# Exploring a nanobody interface with a lupin X8 domain

The target is an X8 domain-containing protein from Lupinus angustifolius.

Target sequence: MGSCNSSSWCIAKYLANDTELKNNILYVCDFLDDCKLIQPGGSCFIPDTLINHASVVMNEYYAKKGRNTWNCYFSGSGLITQSDPSYGSCKYA

Starting nanobody, numbered sequentially along the chain: DVQLQESGGGSVQAGGSLTLSCTASGLISRVIRMGWYRQAPGKERELIATIWRSGFTLYKDSVQGRFIITRDNTGDNTKSTVTLQMNRLKPEDTAVYYCNTRDRNPGVETWGQGTRVTVSS

A model of the two together, with the target as the first chain:
């Protein structure tokens, strides 16, 4: 292993617009049938921002589908990172 | 099969409020979310508000903060009722509002007959 990081994560691009972020949440939550992480009381609810919520669920999809580059495309709004974006109680899959 | 019963709607002046209700019955165990789409003349049908079985909600930007979707959790597994509270209505909210259910199976959904909402200036 040549790096500190053997895994990759999918997050929303900084400049993704609200429409793209909402479409991503809609798509993923229909697919996963469970978006409890980003609901009030969920481990990733705070911060209560659209970009945070979208990033969390986009990564859930990415991880579940096998972490292929196309699983993070989301019409160009996804960004693959080698840095673990987890914080506090919010652990990215 | 899923059956939908819609109620509410009507005409109000700008600034007014209306409440829409939709009750799903039948084979609802596979329904993952319910909500409303609307369609104005000459426009495409657009998602307004939806609520997943988990309680998660999503709104169209222009109604965020004015519309509130809620789900009636009565414990009766034979029916599921959602309510859309529409506040501070504007003339551009004038449309036919369709209740929609989305099934766990992709592409499977049920539509209501539509409820007309008219907001006069």

Every structure and binding outcome here is a prediction, with no measurement behind it.

## 1. What do W52L and S54P do in CDR2?

Together, W52L and S54P are predicted to diminish binding sharply, so the starting design remains the template. The nanobody's Trp52 lies against target Leu26 and Cys29 and hydrogen-bonds to Asp30, while its Ser54 hydrogen-bonds to target Gln39. The variant cannot be placed reliably on the target. Losing the large ring or stiffening the loop with proline could each be responsible.

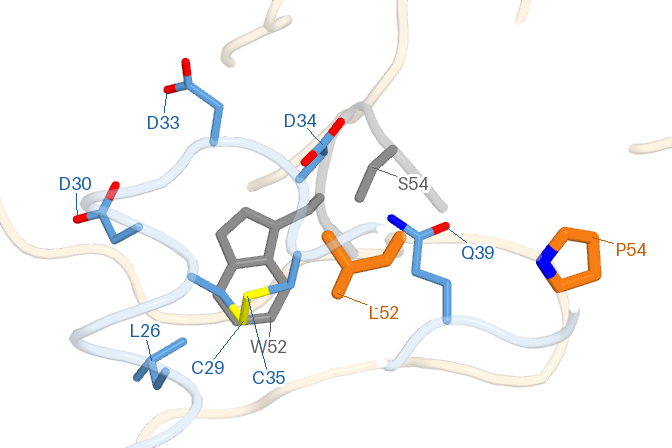
W52L and S54P near target Leu26, Cys29, Asp30 and Gln39, with old side chains gray, new ones orange and target residues blue. Dashes in these pictures mark polar contacts in a single prediction; the text follows the consensus of the predictions, so the two can differ.

## 2. What happens with S54G alone?

S54G is superior by the score and becomes the template. Glycine gives up serine's hydrogen bond and only grazes target Gln39, and the nanobody's Arg33 stops packing against target Asp30. These losses do not explain the gain, though glycine may let CDR2 turn more comfortably.

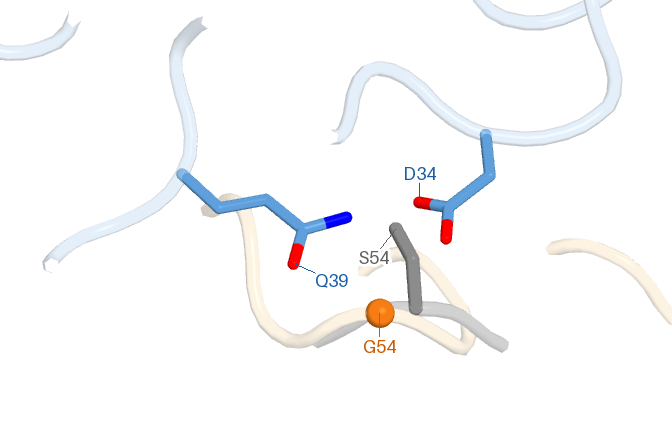
S54G beside target Asp34 and Gln39.

## 3. How does R33H fare in CDR1?

R33H is far inferior by the score and is dropped. The nanobody's Arg33 forms a salt bridge with target Asp30, whereas the shorter, mostly neutral histidine hardly reaches Asp30 or Leu26. New contacts from Trp52 to target Ile25 and from the Phe56 backbone to target Gln39 do not compensate, suggesting that the charge pair matters.

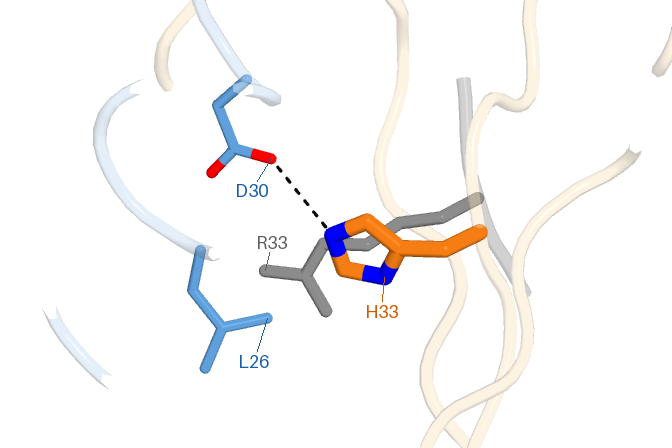
R33H with target Leu26 and Asp30.

## 4. What about I32L next door?

I32L is predicted to boost binding and joins the template. Isoleucine rests against target Asp30 and Asp33, while leucine shifts to Asp33 and Asp34. The backbones of nanobody Gly55 and Phe56 also gain hydrogen bonds to target Gln39. Moving the side-chain branch may let both loops seat better.

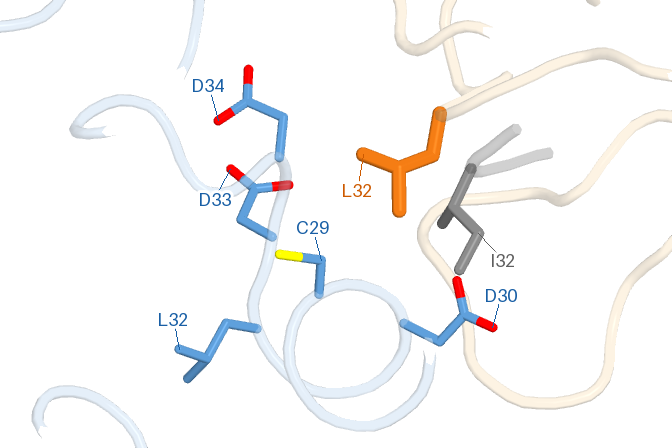
I32L among target Asp30, Asp33 and Asp34.

## 5. What comes of pairing F56Y with L58P?

By the score, F56Y with L58P is much inferior, and neither is kept. In CDR2, Phe56 contacts target Ile25, Ile38, Gln39 and His53, and Leu58 covers target Ile25 and Leu26. No dependable binding arrangement emerges for the variant. Proline could distort the backbone here, but this round cannot separate the two substitutions.

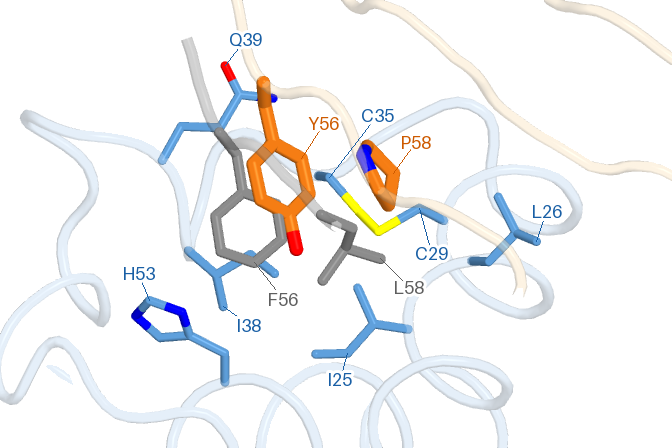
F56Y and L58P near target Ile25, Leu26, Ile38, Gln39 and His53.

## 6. How does L58W compare?

L58W leaves predicted binding about the same, so the template keeps leucine. Tryptophan retains contact with target Leu26, trades Ile25 for Lys22, and hydrogen-bonds to the Lys22 backbone. This stretch of target helix seems to accept either hydrophobic side chain, with no reward for extra bulk.

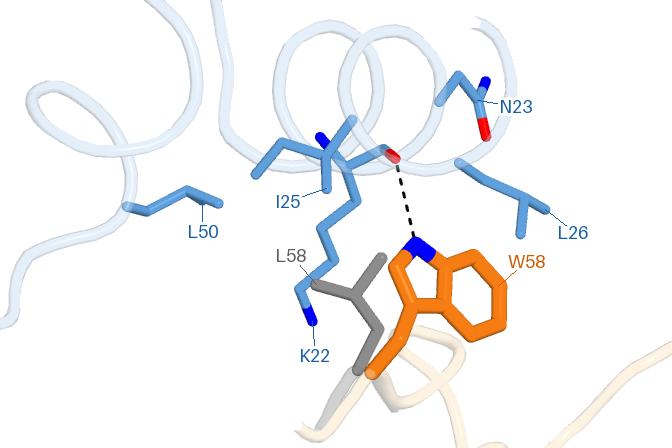
L58W against target Lys22, Ile25 and Leu26.

## 7. What follows from G54N and R104F?

A steep fall in predicted binding follows G54N with R104F, and both are discarded. The nanobody's Gly54 skims target Gln39 and Pro40, and Arg104 in CDR3 makes a salt bridge with target Asp33. The variant's placement is too uncertain to read contacts from. Either a disturbed CDR2 turn or the missing charge might be the cause.

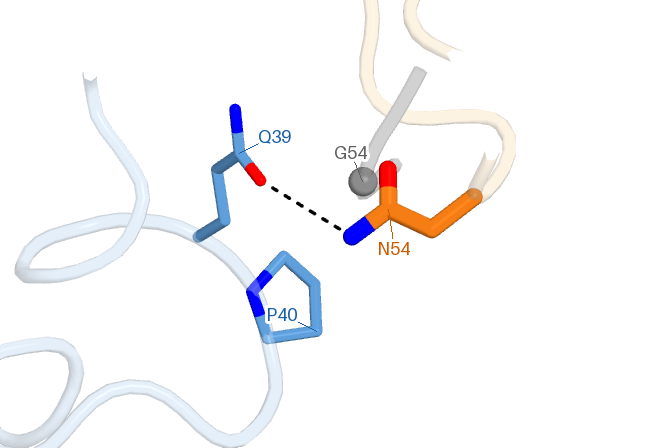
G54N beside target Gln39 and Pro40.

## 8. How does F56Y behave alongside N105D?

F56Y with N105D is superior by the score, and both enter the template. Tyrosine keeps phenylalanine's contacts, adds packing against target Phe45, and hydrogen-bonds to target His53. Position 105 in CDR3 has no stable target contact as either residue. The tyrosine is thus the likelier contributor, although it is not tested alone. Its acceptance here also points toward proline as the problem in round 5.

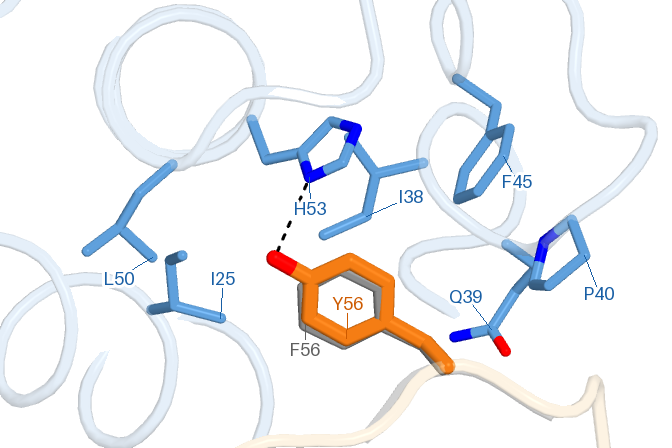
F56Y among target Ile25, Ile38, Gln39, Phe45 and His53.

## 9. Does T57K make a difference?

T57K is about level by the score and is not adopted. Although it sits between two contacting CDR2 residues, neither threonine nor lysine steadily touches the target, so the added charge apparently finds no partner.

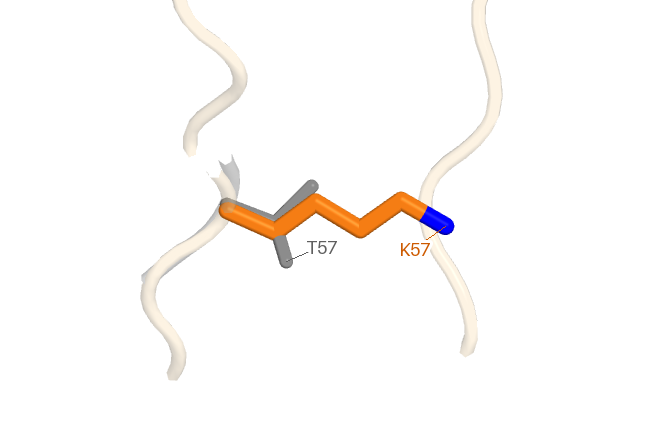
T57K, with no target residue close enough to draw.

## 10. What does V31I do in CDR1?

Predicted binding hardly moves with V31I, and valine stays. Isoleucine adds a little hydrophobic bulk, but neither side chain maintains contact with the target.

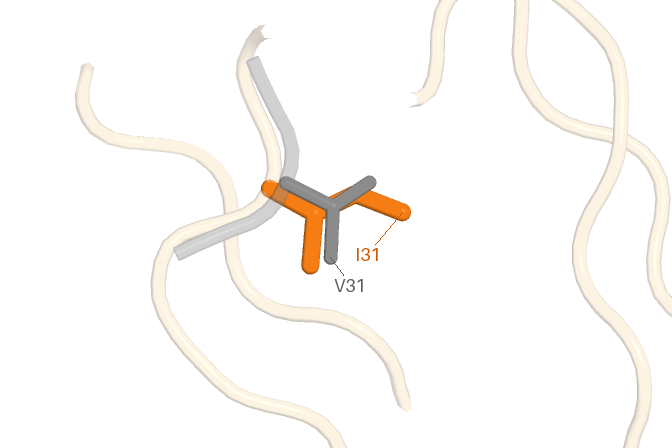
V31I, with no target residue within drawing range.

## 11. What is the effect of Y56Q?

Y56Q is predicted to diminish binding greatly, so the template retains tyrosine. The nanobody's Tyr56 nestles among target Ile25, Ile38, Gln39, Phe45 and His53, and with glutamine the complex has no trustworthy arrangement. Glutamine can hydrogen-bond but lacks the broad ring shared by phenylalanine and tyrosine, which suggests that aromatic packing is the main requirement.

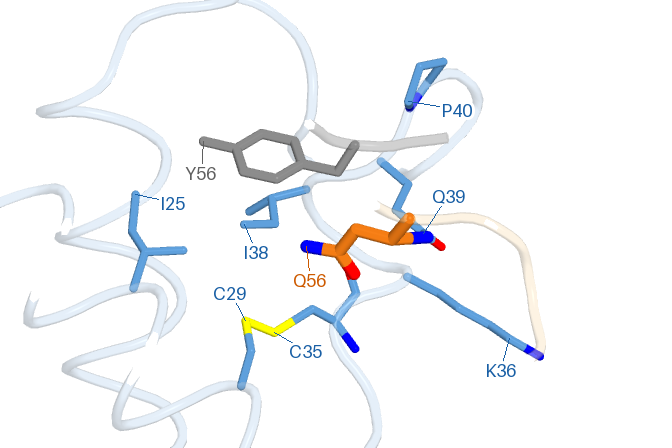
Y56Q near target Ile25, Ile38 and Gln39.

## 12. Does D103L matter in CDR3?

D103L is neither superior nor inferior by the score, and the template stands. Neither residue engages the target consistently. Elsewhere, nanobody Arg33 gains contact with target Leu26 as Leu58 loses it, and nanobody Asp105 comes near the like-charged target Asp33. These shifts have no clear net effect.

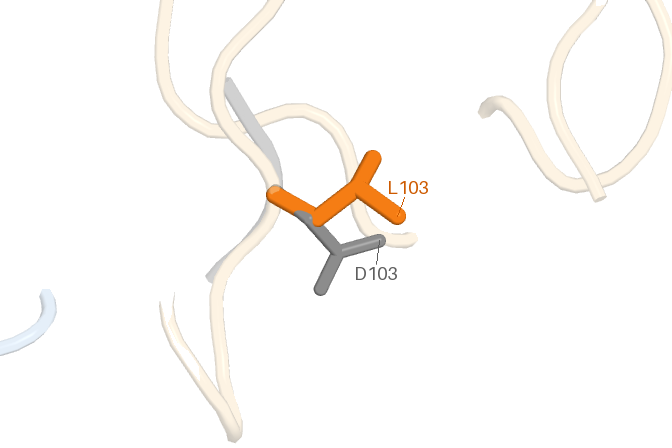
D103L, with no target residue near enough to show.

## 13. What happens with L58D?

Predicted binding drops heavily with L58D, which is set aside. The nanobody's Leu58 packs against target Lys22, Ile25 and Leu26, but the aspartate variant cannot be positioned with any certainty. Since tryptophan is tolerated, the likely trouble is a short, charged side chain on a hydrophobic patch, even with a lysine nearby.

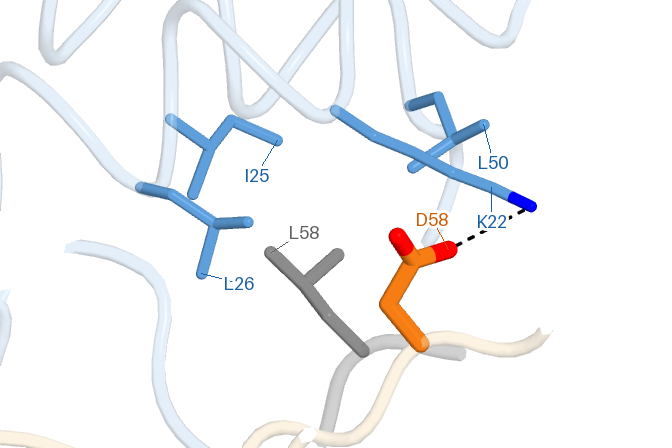
L58D facing target Lys22, Ile25 and Leu26.

## 14. What if S29F accompanies D103L?

S29F with D103L roughly ties the template by the score, and neither is retained. Position 29 in CDR1 and position 103 in CDR3 make no lasting target contact before or after. As in round 12, nanobody Arg33 picks up target Leu26 while Leu58 lets it go.

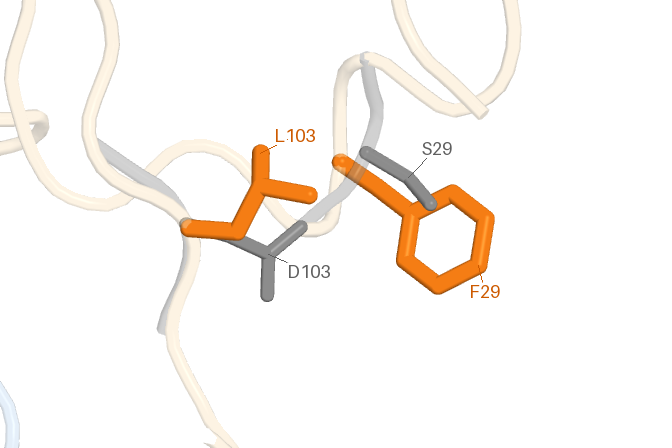
S29F and D103L, with no target residue close enough to draw.

## 15. How do V31I and T57K act together?

Combining V31I and T57K leaves predicted binding essentially unchanged, so the template is unaltered. Both nanobody positions still lack steady contact with the target, consistent with their separate results.

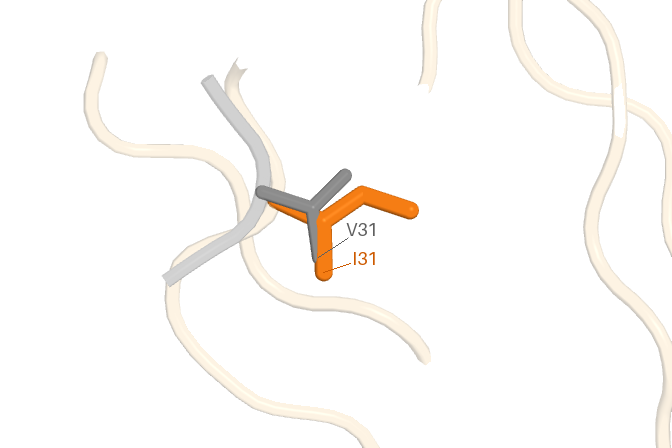
V31I, with no nearby target residue to display.

## 16. What does R104F do by itself?

R104F is comparable by the score, and arginine stays. The nanobody's Arg104 makes a salt bridge and a hydrogen bond to the backbone of target Asp33, while phenylalanine packs against Asp33 and Asp34 instead. That packing may offset the lost polar contacts. This casts suspicion on G54N in round 7, although the template has changed since then.

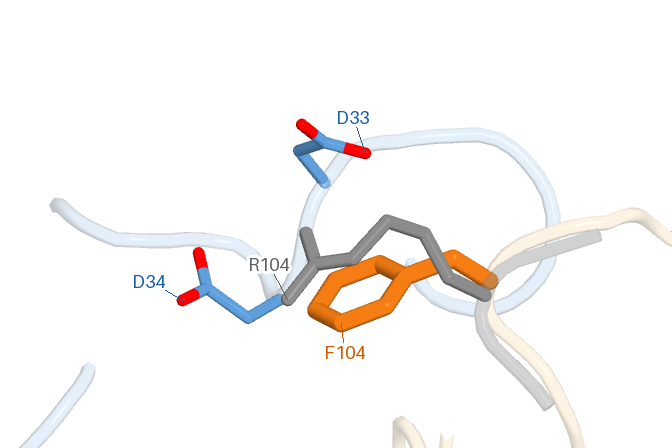
R104F beside target Asp33 and Asp34.

## What does this target want from a binder?

The best design is the template from round 8, carrying I32L, S54G, F56Y and N105D. It is far superior to the start by the score, and its interface is predicted with confidence.

Final sequence: DVQLQESGGGSVQAGGSLTLSCTASGLISRVLRMGWYRQAPGKERELIATIWRGGYTLYKDSVQGRFIITRDNTGDNTKSTVTLQMNRLKPEDTAVYYCNTRDRDPGVETWGQGTRVTVSS

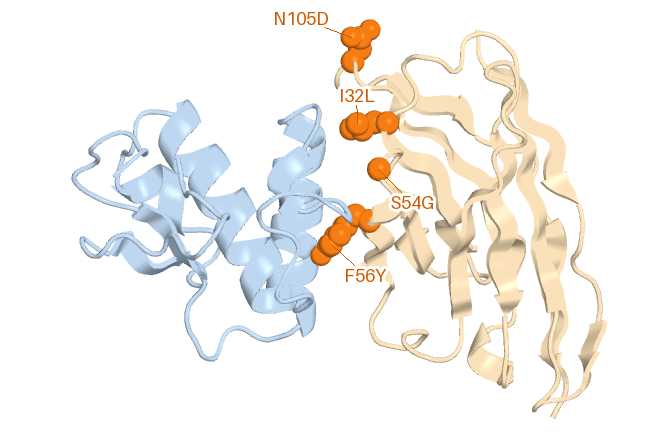
The final complex, with the target pale blue, the nanobody pale orange and side chains that differ from the start shown as orange spheres.

The predictions favor a hydrophobic CDR2 face. Nanobody position 56 wants an aromatic ring among target Ile25, Ile38, Phe45 and His53, with tyrosine adding a hydrogen bond. Position 58 suits leucine or tryptophan over the target helix around Leu26. Trp52, never replaced alone, covers target Leu26 and Cys29. Glycine is preferred at 54, where the backbone of nanobody residues 54 to 56 hydrogen-bonds to target Gln39.

Beside this face, the predictions favor nanobody Arg33 paired with target Asp30, and Leu32 against target Asp33. Position 104 accepts arginine or phenylalanine. Nanobody Arg102 and Asp61 form salt bridges with target Asp30 and Lys22 respectively, though neither is varied here.

The substitutions to avoid, by these predictions, are histidine at nanobody position 33, glutamine at 56 and aspartate at 58. Proline at 54 or 58, asparagine at 54 and leucine at 52 are suspect, but appear only in pairs. Those tried at 29, 31, 57 and 103 make no steady target contact and offer no predicted gain.